# Reshaping a Minibinder Against YbeY, Swap by Swap

A tryptophan on one helix of endoribonuclease YbeY offers its broad indole ring to an approaching protein. Beside it lie a methionine, an exposed strand and a histidine-rich cleft. This site, on YbeY from an Actinomycetes bacterium, was the target for an 89-residue minibinder.

Target sequence: MTIEVNNSSGQLVPSQEVTSLLTFAMSALKLNPECDLNVGFIDDDYMTELHIKWMDEPGSTDVLSFPMDMPEKPGEVVTLGDIMISPTFAAVQAKTAGHSSDHEIFILATHGLLHIIGYDHADPEEERIMFALQEKIVEEWKQAQ

Starting binder: RLRERVLAVLEELRRQLEAKVGEPVRIRDIRMAFPDPERGSRYEGVLAIEATALDAAGRPVSVVERLEELSAEERVAFARELRRVEREQ

Predicted starting complex, target first:
Amino acid sequence: MTIEVNNSSGQLVPSQEVTSLLTFAMSALKLNPECDLNVGFIDDDYMTELHIKWMDEPGSTDVLSFPMDMPEKPGEVVTLGDIMISPTFAAVQAKTAGHSSDHEIFILATHGLLHIIGYDHADPEEERIMFALQEKIVEEWKQAQ
Amino acid sequence: RLRERVLAVLEELRRQLEAKVGEPVRIRDIRMAFPDPERGSRYEGVLAIEATALDAAGRPVSVVERLEELSAEERVAFARELRRVEREQ
């Protein structure tokens, strides 16, 4: 069992595509495809609760990442963690960004995985590298479908 | 040295739990969260750690500690070491 997607958000979400994308992304990032990863689509009320609890910030957000374990050697199978996404919040961001809600969700899921494995956007150069990588992964995945 | 930092954080979390529960406790669960990956660097360097114990009635009680100003590498290294310490318990 490698990728589990659960939807308690009350919104339609592209669960099968997210599973396929993250399988592709793990391979592209040289993670064992048997690693476990959980994705939860949640409503904004629950995301607000998580955001306050974990980050001490008011309001909802688009994604939170919950790391569990990291491979210490190549090929090791571990549980990487959980990625929680608000599709309602994502839809608002997608409108602002000028692309579909599904595309925003693809970006957010990939972004959450990159964070779990240690990518960051602490300065403009790291941000550029990380965002370029997540866009590349999503585009390559789309081309391979 | 990384291990010493992890042990110090776990001891602080245990102390906070004991203050809440009013008696000695054992940490039963640890969960971690990385910052909201909103675009920008506002949340850079934060690792949130939740420790959970049980009160006298068997109900869960939790505290959260946030470590700030960590690099991405430091967050991953800290999280990895914390899981190692947890498994050794």

All structures and binding changes described here were predicted by computation, and none was observed in an experiment.

At the start, the binder's first strand lay against the target, with A33 touching target W54 and F66, and binder F34 making a backbone hydrogen bond to target S65. The following loop reached toward target H111 and H115. A script chose the swaps, and each trial was built on and compared with the incumbent, the best design up to that point.

## Trial 1: E38L

Put simply, E38L was predicted to make this binder stick to the target far more tightly. The glutamate, in the binder's loop, had sat close to the like charge of target D62. The leucine nestled against target I107, L108, H111 and F131, while its backbone hydrogen-bonded to D62. The gain probably came from both easing repulsion and filling a largely hydrophobic pocket. E38L was carried forward.

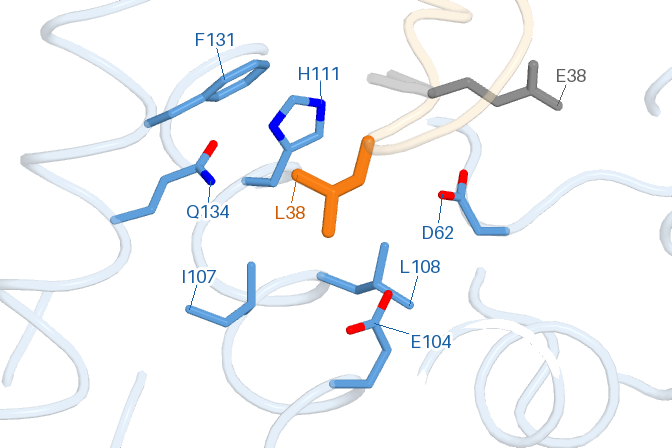
E38L, with the old side chain in gray, the new one in orange, and target residues including D62, I107, L108, H111 and F131 in blue. Each close-up shows one of several predicted models, with close polar atoms joined by dashes; the text goes by what most predictions agree on, which may be fewer bonds.

## Trial 2: M32Y+V46F+A72I

With M32Y+V46F+A72I applied, predicted binding was sharply reduced. Binder V46, on the second strand, had rested on target M55, while binder M32 and A72 had only grazed the surface. The variant could not be placed on the target with confidence, so no new contacts explained the loss. Added bulk may have crowded the interface, but no single swap could be blamed.

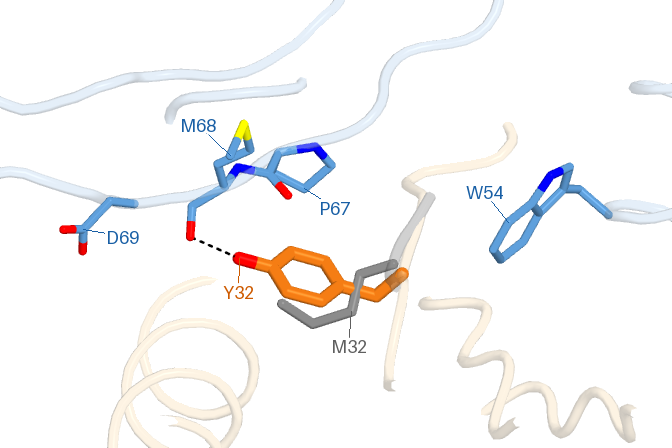
M32Y with target W54, P67, M68 and D69.

## Trial 3: E44Y

E44Y was predicted, relative to the incumbent, to benefit binding. This loop glutamate had no steady partner, whereas the tyrosine leaned on target A122. Its binder neighbor Y43 lost contact with target E57. Either the modest new packing or the removal of a negative charge could have helped. E44Y joined E38L in the incumbent.

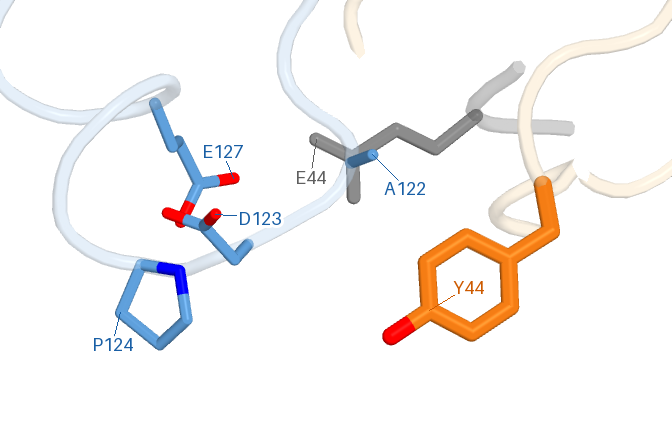
E44Y with target A122, D123, P124 and E127.

## Trial 4: L38V

For the L38V variant, computed affinity declined steeply. Valine kept the backbone hydrogen bond to target D62 and still touched L108 and H111, but no longer reached I107 or F131. Since both side chains are uncharged and hydrophobic, the comparison suggested that leucine's extra reach mattered.

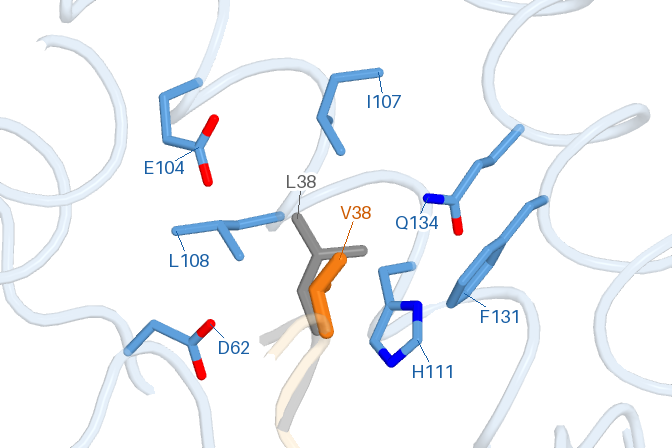
L38V with target D62, I107, L108, H111 and F131.

## Trial 5: A48I

Put simply, A48I left the modelled binder holding on far less tightly. Both side chains at this second-strand position touched target W54. With isoleucine, however, binder V46 and R66 lost their packing on target M55, and binder E50 its packing on target K53. The branched side chain may have propped the sheet away from the target helix.

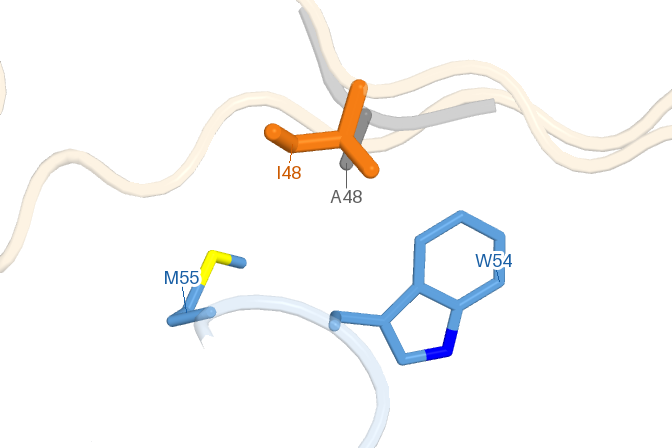
A48I with target W54 and M55.

## Trial 6: D36N+R39A+R42D

With D36N+R39A+R42D applied, binding was expected to be greatly reduced. In the binder's loop, N36 kept the aspartate's contacts with target H111 and H115 and removed a like-charge pairing with target D120. But the salt bridges from binder R39 to target E104 and from binder R42 to target E127 disappeared. Losing them plausibly outweighed any relief, though this trial could not separate the swaps.

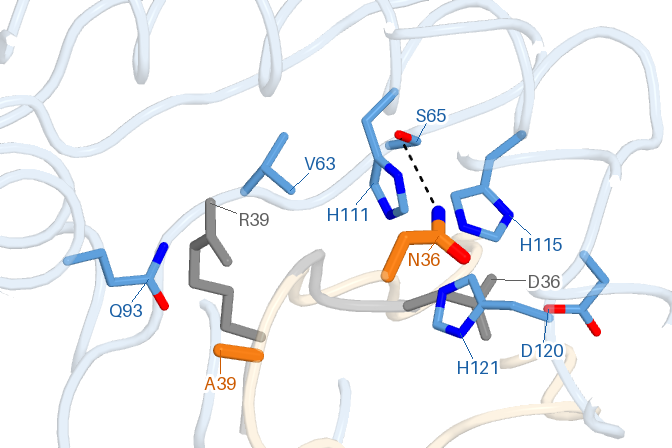
D36N and R39A with target Q93, H111, H115 and D120.

## Trial 7: M32L

M32L was computed to be neutral for binding relative to the incumbent. The first-strand methionine had brushed target W54 and the stretch from S65 to M68, whereas leucine settled on P67. Trading diffuse contact for a more definite one apparently changed little, and the swap was not adopted here.

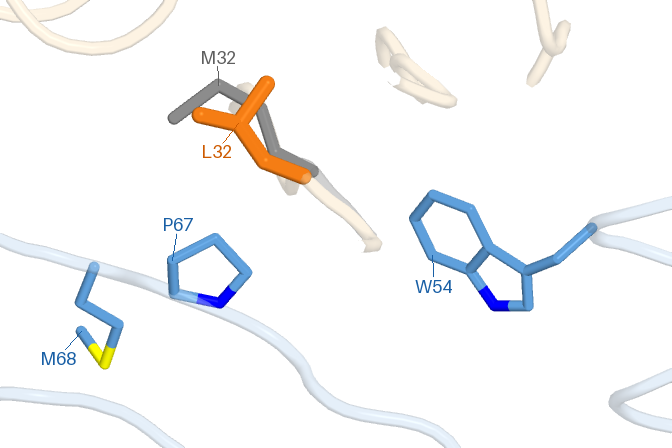
M32L with target W54, P67 and M68.

## Trial 8: R39N

For the R39N variant, predicted affinity fell a long way. Asparagine still touched target Q93 and gained a hydrogen bond to it, but the salt bridge to target E104 and the backbone hydrogen bond to target D62 were gone. A short, neutral amide seemed a poor substitute for arginine's length and charge.

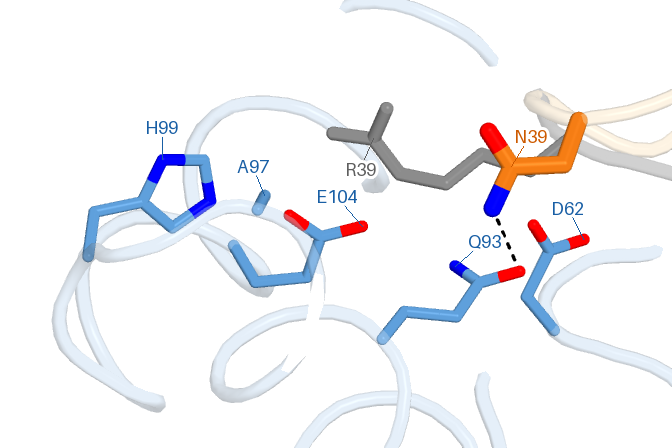
R39N with target D62, Q93 and E104.

## Trial 9: M32L+P35H+V46T

Put simply, M32L+P35H+V46T was predicted to tighten the binder's hold. On the first strand, P35 had touched only target M55. Histidine spread across target H51, M55, T61 and L64 and hydrogen-bonded to T61, using a ring that can both pack and make polar contacts. Binder L32 met target P67, and binder T46 kept valine's contact with target M55.

On the third strand, binder R66 gained packing on target W54 and a hydrogen bond to the backbone of target K53. This trial alone could not divide the credit, and all three swaps were carried forward.

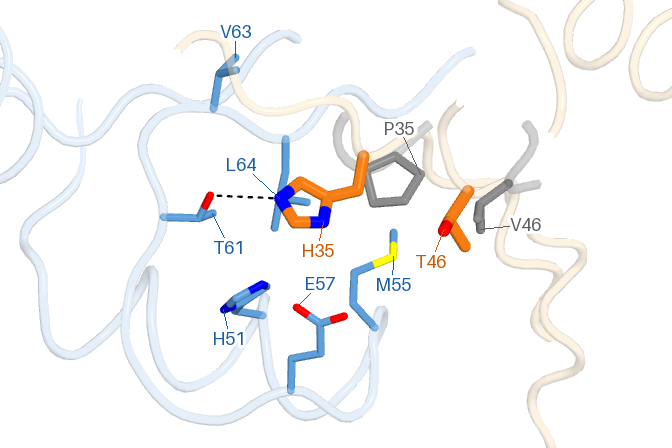
P35H and V46T with target H51, M55, T61 and L64.

## Trial 10: L38K

With L38K applied, modelled binding was reduced. Lysine made no lasting contact where leucine had engaged target I107, L108, H111 and F131, and binder D36 lost its backbone hydrogen bond to target H111. Lysine had ample length, but burying its charge among hydrophobic side chains was presumably too costly.

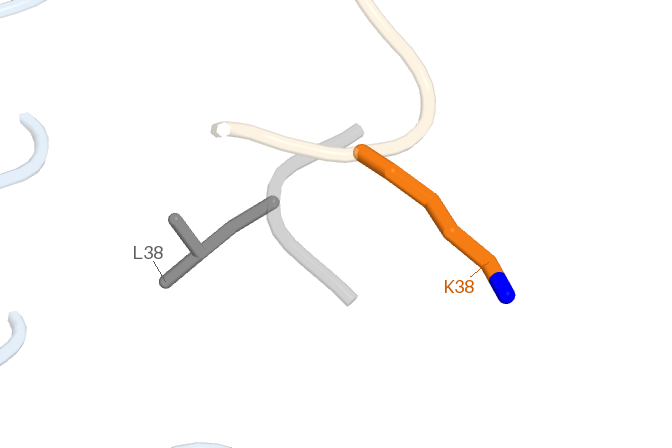
L38K, with the old binder laid onto the new pose.

## Trial 11: A72V

A72V was expected to be neutral for binding compared with the incumbent. From the binder's second helix, alanine and valine both rested on target H115 and G118. There seemed to be room for a slightly larger side chain but nothing further for it to gain, so alanine stayed.

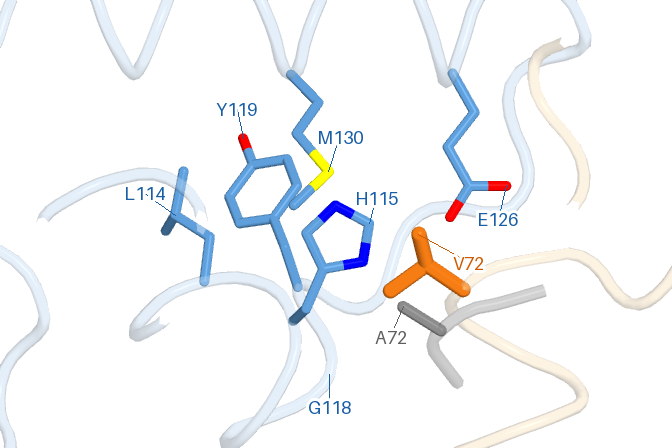
A72V with target L114, H115, G118 and Y119.

## Trial 12: H35P

For the H35P variant, computed affinity declined. Restoring proline left only target M55 in contact, giving up H51, L64 and the hydrogen bond to T61. Binder R66 also lost the contacts it had gained in trial 9. Because binder L32 and T46 remained, this reversal isolated the histidine and supported its contribution to that earlier gain.

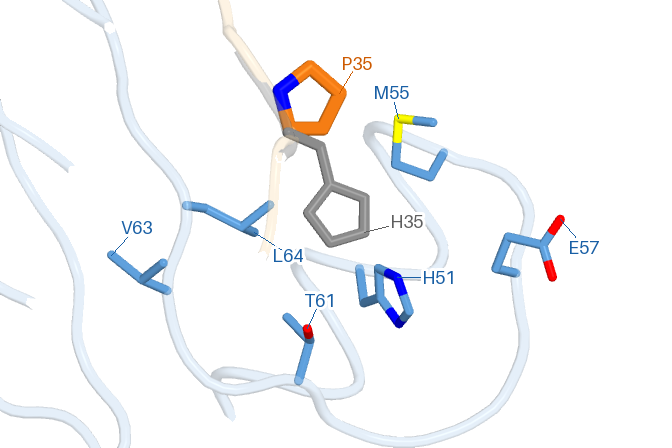
H35P with target H51, M55, T61 and L64.

## Trial 13: R66V

Put simply, R66V was predicted to loosen the binder's grip severely. The arginine had stretched from the third strand over target W54, M55 and D56, hydrogen-bonding to the backbone of K53 and W54. Valine, short and without side-chain donors, found no stable partner. The binder also took a different pose, suggesting that the arginine had helped to position it.

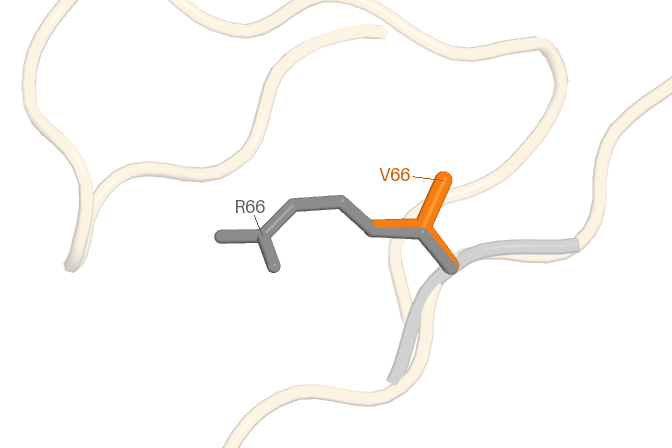
R66V, with the old binder superimposed on the new pose.

## Trial 14: H35Y+Y43N+R80H

With H35Y+Y43N+R80H applied, computed binding was much reduced. Binder Y35 kept the histidine's packing partners but hydrogen-bonded to target H51 instead of T61. In the binder's loop, Y43 had packed against and hydrogen-bonded to target H121, A122 and E126, and asparagine sustained none of this.

On the second helix, binder R80 had lain against target M70 and E72 and bonded to the backbone of P71, whereas histidine only skimmed M70 and E72. The shortened side chains were the likelier causes, but neither was tested alone.

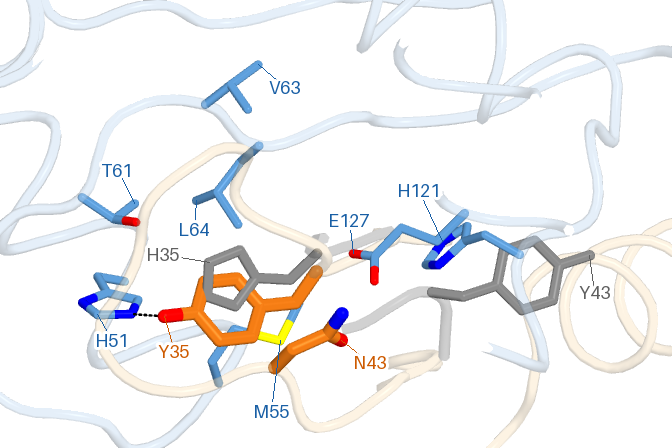
H35Y and Y43N with target H51, M55, T61, L64 and H121.

## Trial 15: F34Y+R66L+A72V

F34Y+R66L+A72V was predicted, relative to the incumbent, to be highly detrimental to binding. Binder Y34 kept the backbone pairing with target S65 but lost target I116, perhaps because its hydroxyl fitted poorly. Binder L66 touched only target M55, without arginine's hydrogen bonds, and binder V72 slipped off target H115 and G118. Trials 11 and 13 cast more suspicion on the arginine's loss than on A72V, while the share of F34Y remained unknown.

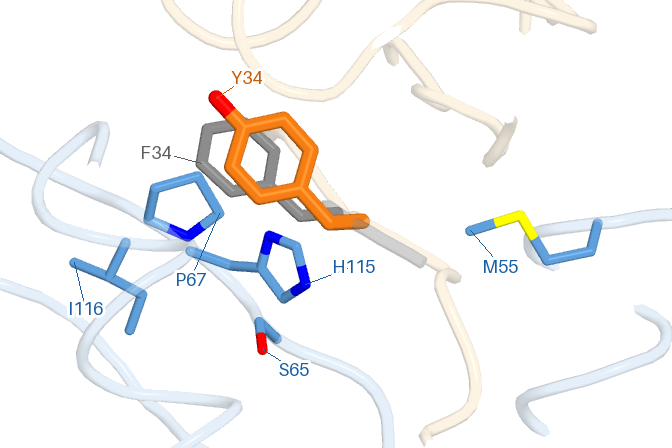
F34Y with target S65, P67, H115 and I116.

## Trial 16: L32Y+E50Q+R66H

For the L32Y+E50Q+R66H variant, modelled affinity dropped sharply. Binder Y32 still met target P67. On the second strand, binder Q50 stayed against target W54 but lacked the glutamate's salt bridge to target K53. Binder H66 retained packing on target M55 and a hydrogen bond to the W54 backbone, losing arginine's other contacts. Together, the swaps appeared to weaken the hold on the tryptophan's helix.

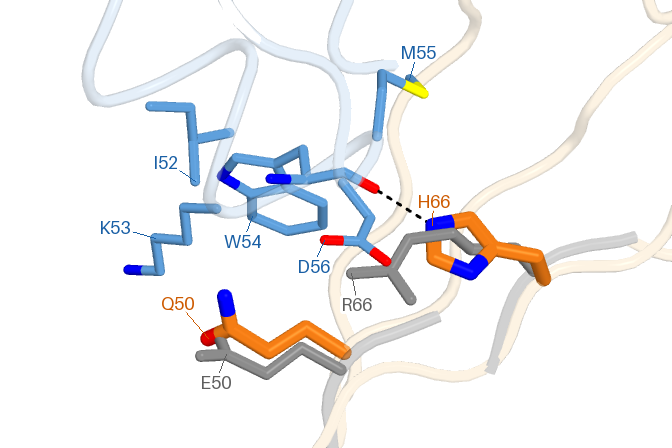
R66H and E50Q with target K53, W54, M55 and D56.

## Trial 17: Y44L

Put simply, Y44L was predicted to leave the binder sticking about as before. In this incumbent the tyrosine only brushed target A122, and leucine had no consistent contact. This hinted that trial 3 had owed more to removing glutamate than to adding an aromatic ring. Tyrosine was retained.

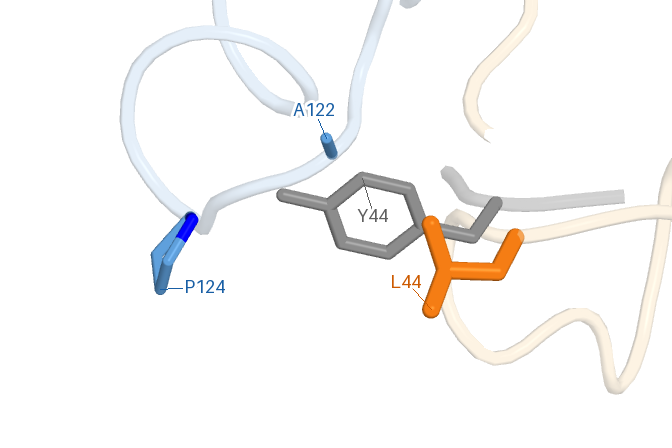
Y44L with target A122 and P124.

## Trial 18: A33S

With A33S applied, predicted binding was greatly reduced. The first-strand alanine had tucked its methyl group against target W54 and F66. The serine variant gave no reliable arrangement, so its contacts could not be read. One plausible cause was the cost of burying a hydroxyl against aromatic rings without a good hydrogen-bonding partner.

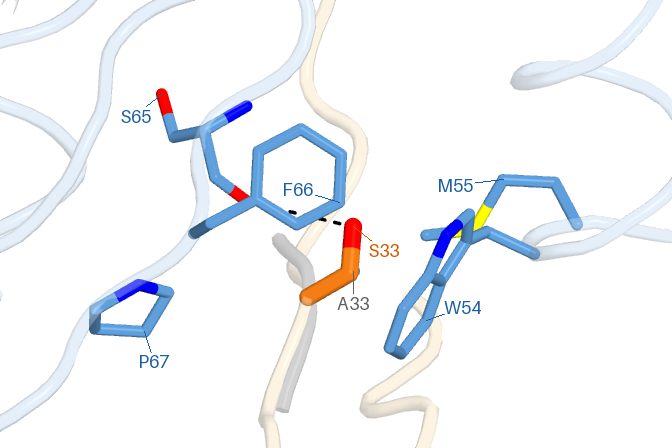
A33S with target W54, M55, S65, F66 and P67.

## Trial 19: L38Q

L38Q was expected to be strongly detrimental to binding relative to the incumbent. Glutamine held neither leucine's hydrophobic contacts nor the backbone hydrogen bond to target D62, and the binder moved to another pose. Like the glutamate and lysine seen here, a polar side chain seemed unsuited to this pocket, even without a charge.

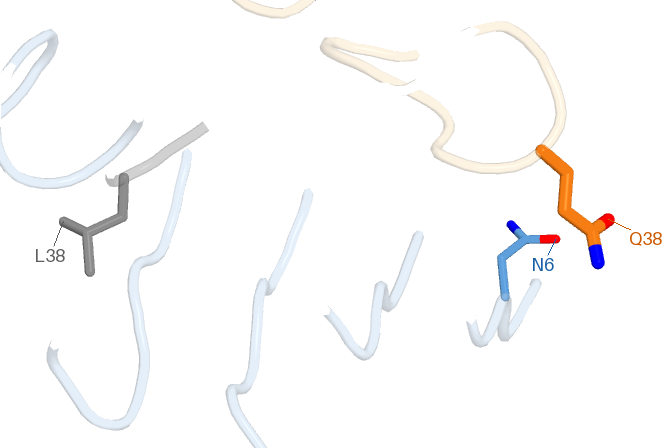
L38Q with target N6, the old binder overlaid on the new pose.

## The resulting design

The best design overall came from trial 9 and carried M32L+P35H+E38L+E44Y+V46T. It was predicted to bind far better than the starting design, and its interface was modelled with confidence.

Final binder: RLRERVLAVLEELRRQLEAKVGEPVRIRDIRLAFHDPLRGSRYYGTLAIEATALDAAGRPVSVVERLEELSAEERVAFARELRRVEREQ

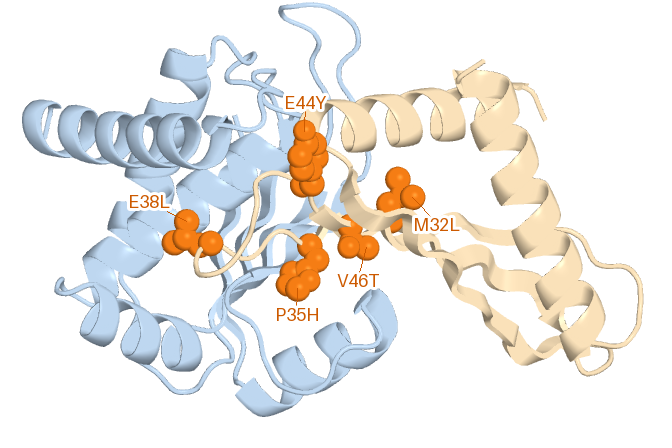
The whole final complex, with the target in pale blue, the binder in pale orange, and side chains that differ from the start as orange spheres.

## What this target wants from a binder

In the binder's loop, the predictions favored leucine at position 38, hydrophobic and long enough to reach target I107 and F131, and arginine at 39 to pair with target E104. Around target W54 and M55, they favored small alanines at binder positions 33 and 48, a histidine at 35 that both packed and hydrogen-bonded, and an arginine at 66 to bond to the target's backbone.

Other support came only from combined swaps and was less certain: binder F34 against target I116, binder Y43 against target H121 and E126, binder E50 opposite target K53, and binder R80 beside target M70. Binder positions 32, 44 and 72 tolerated modest hydrophobic exchanges.

The predictions argued against a short, polar or charged side chain at binder position 38, a hydroxyl at 33, extra bulk at 48, proline at 35, and shortening the arginines at 39 and 66.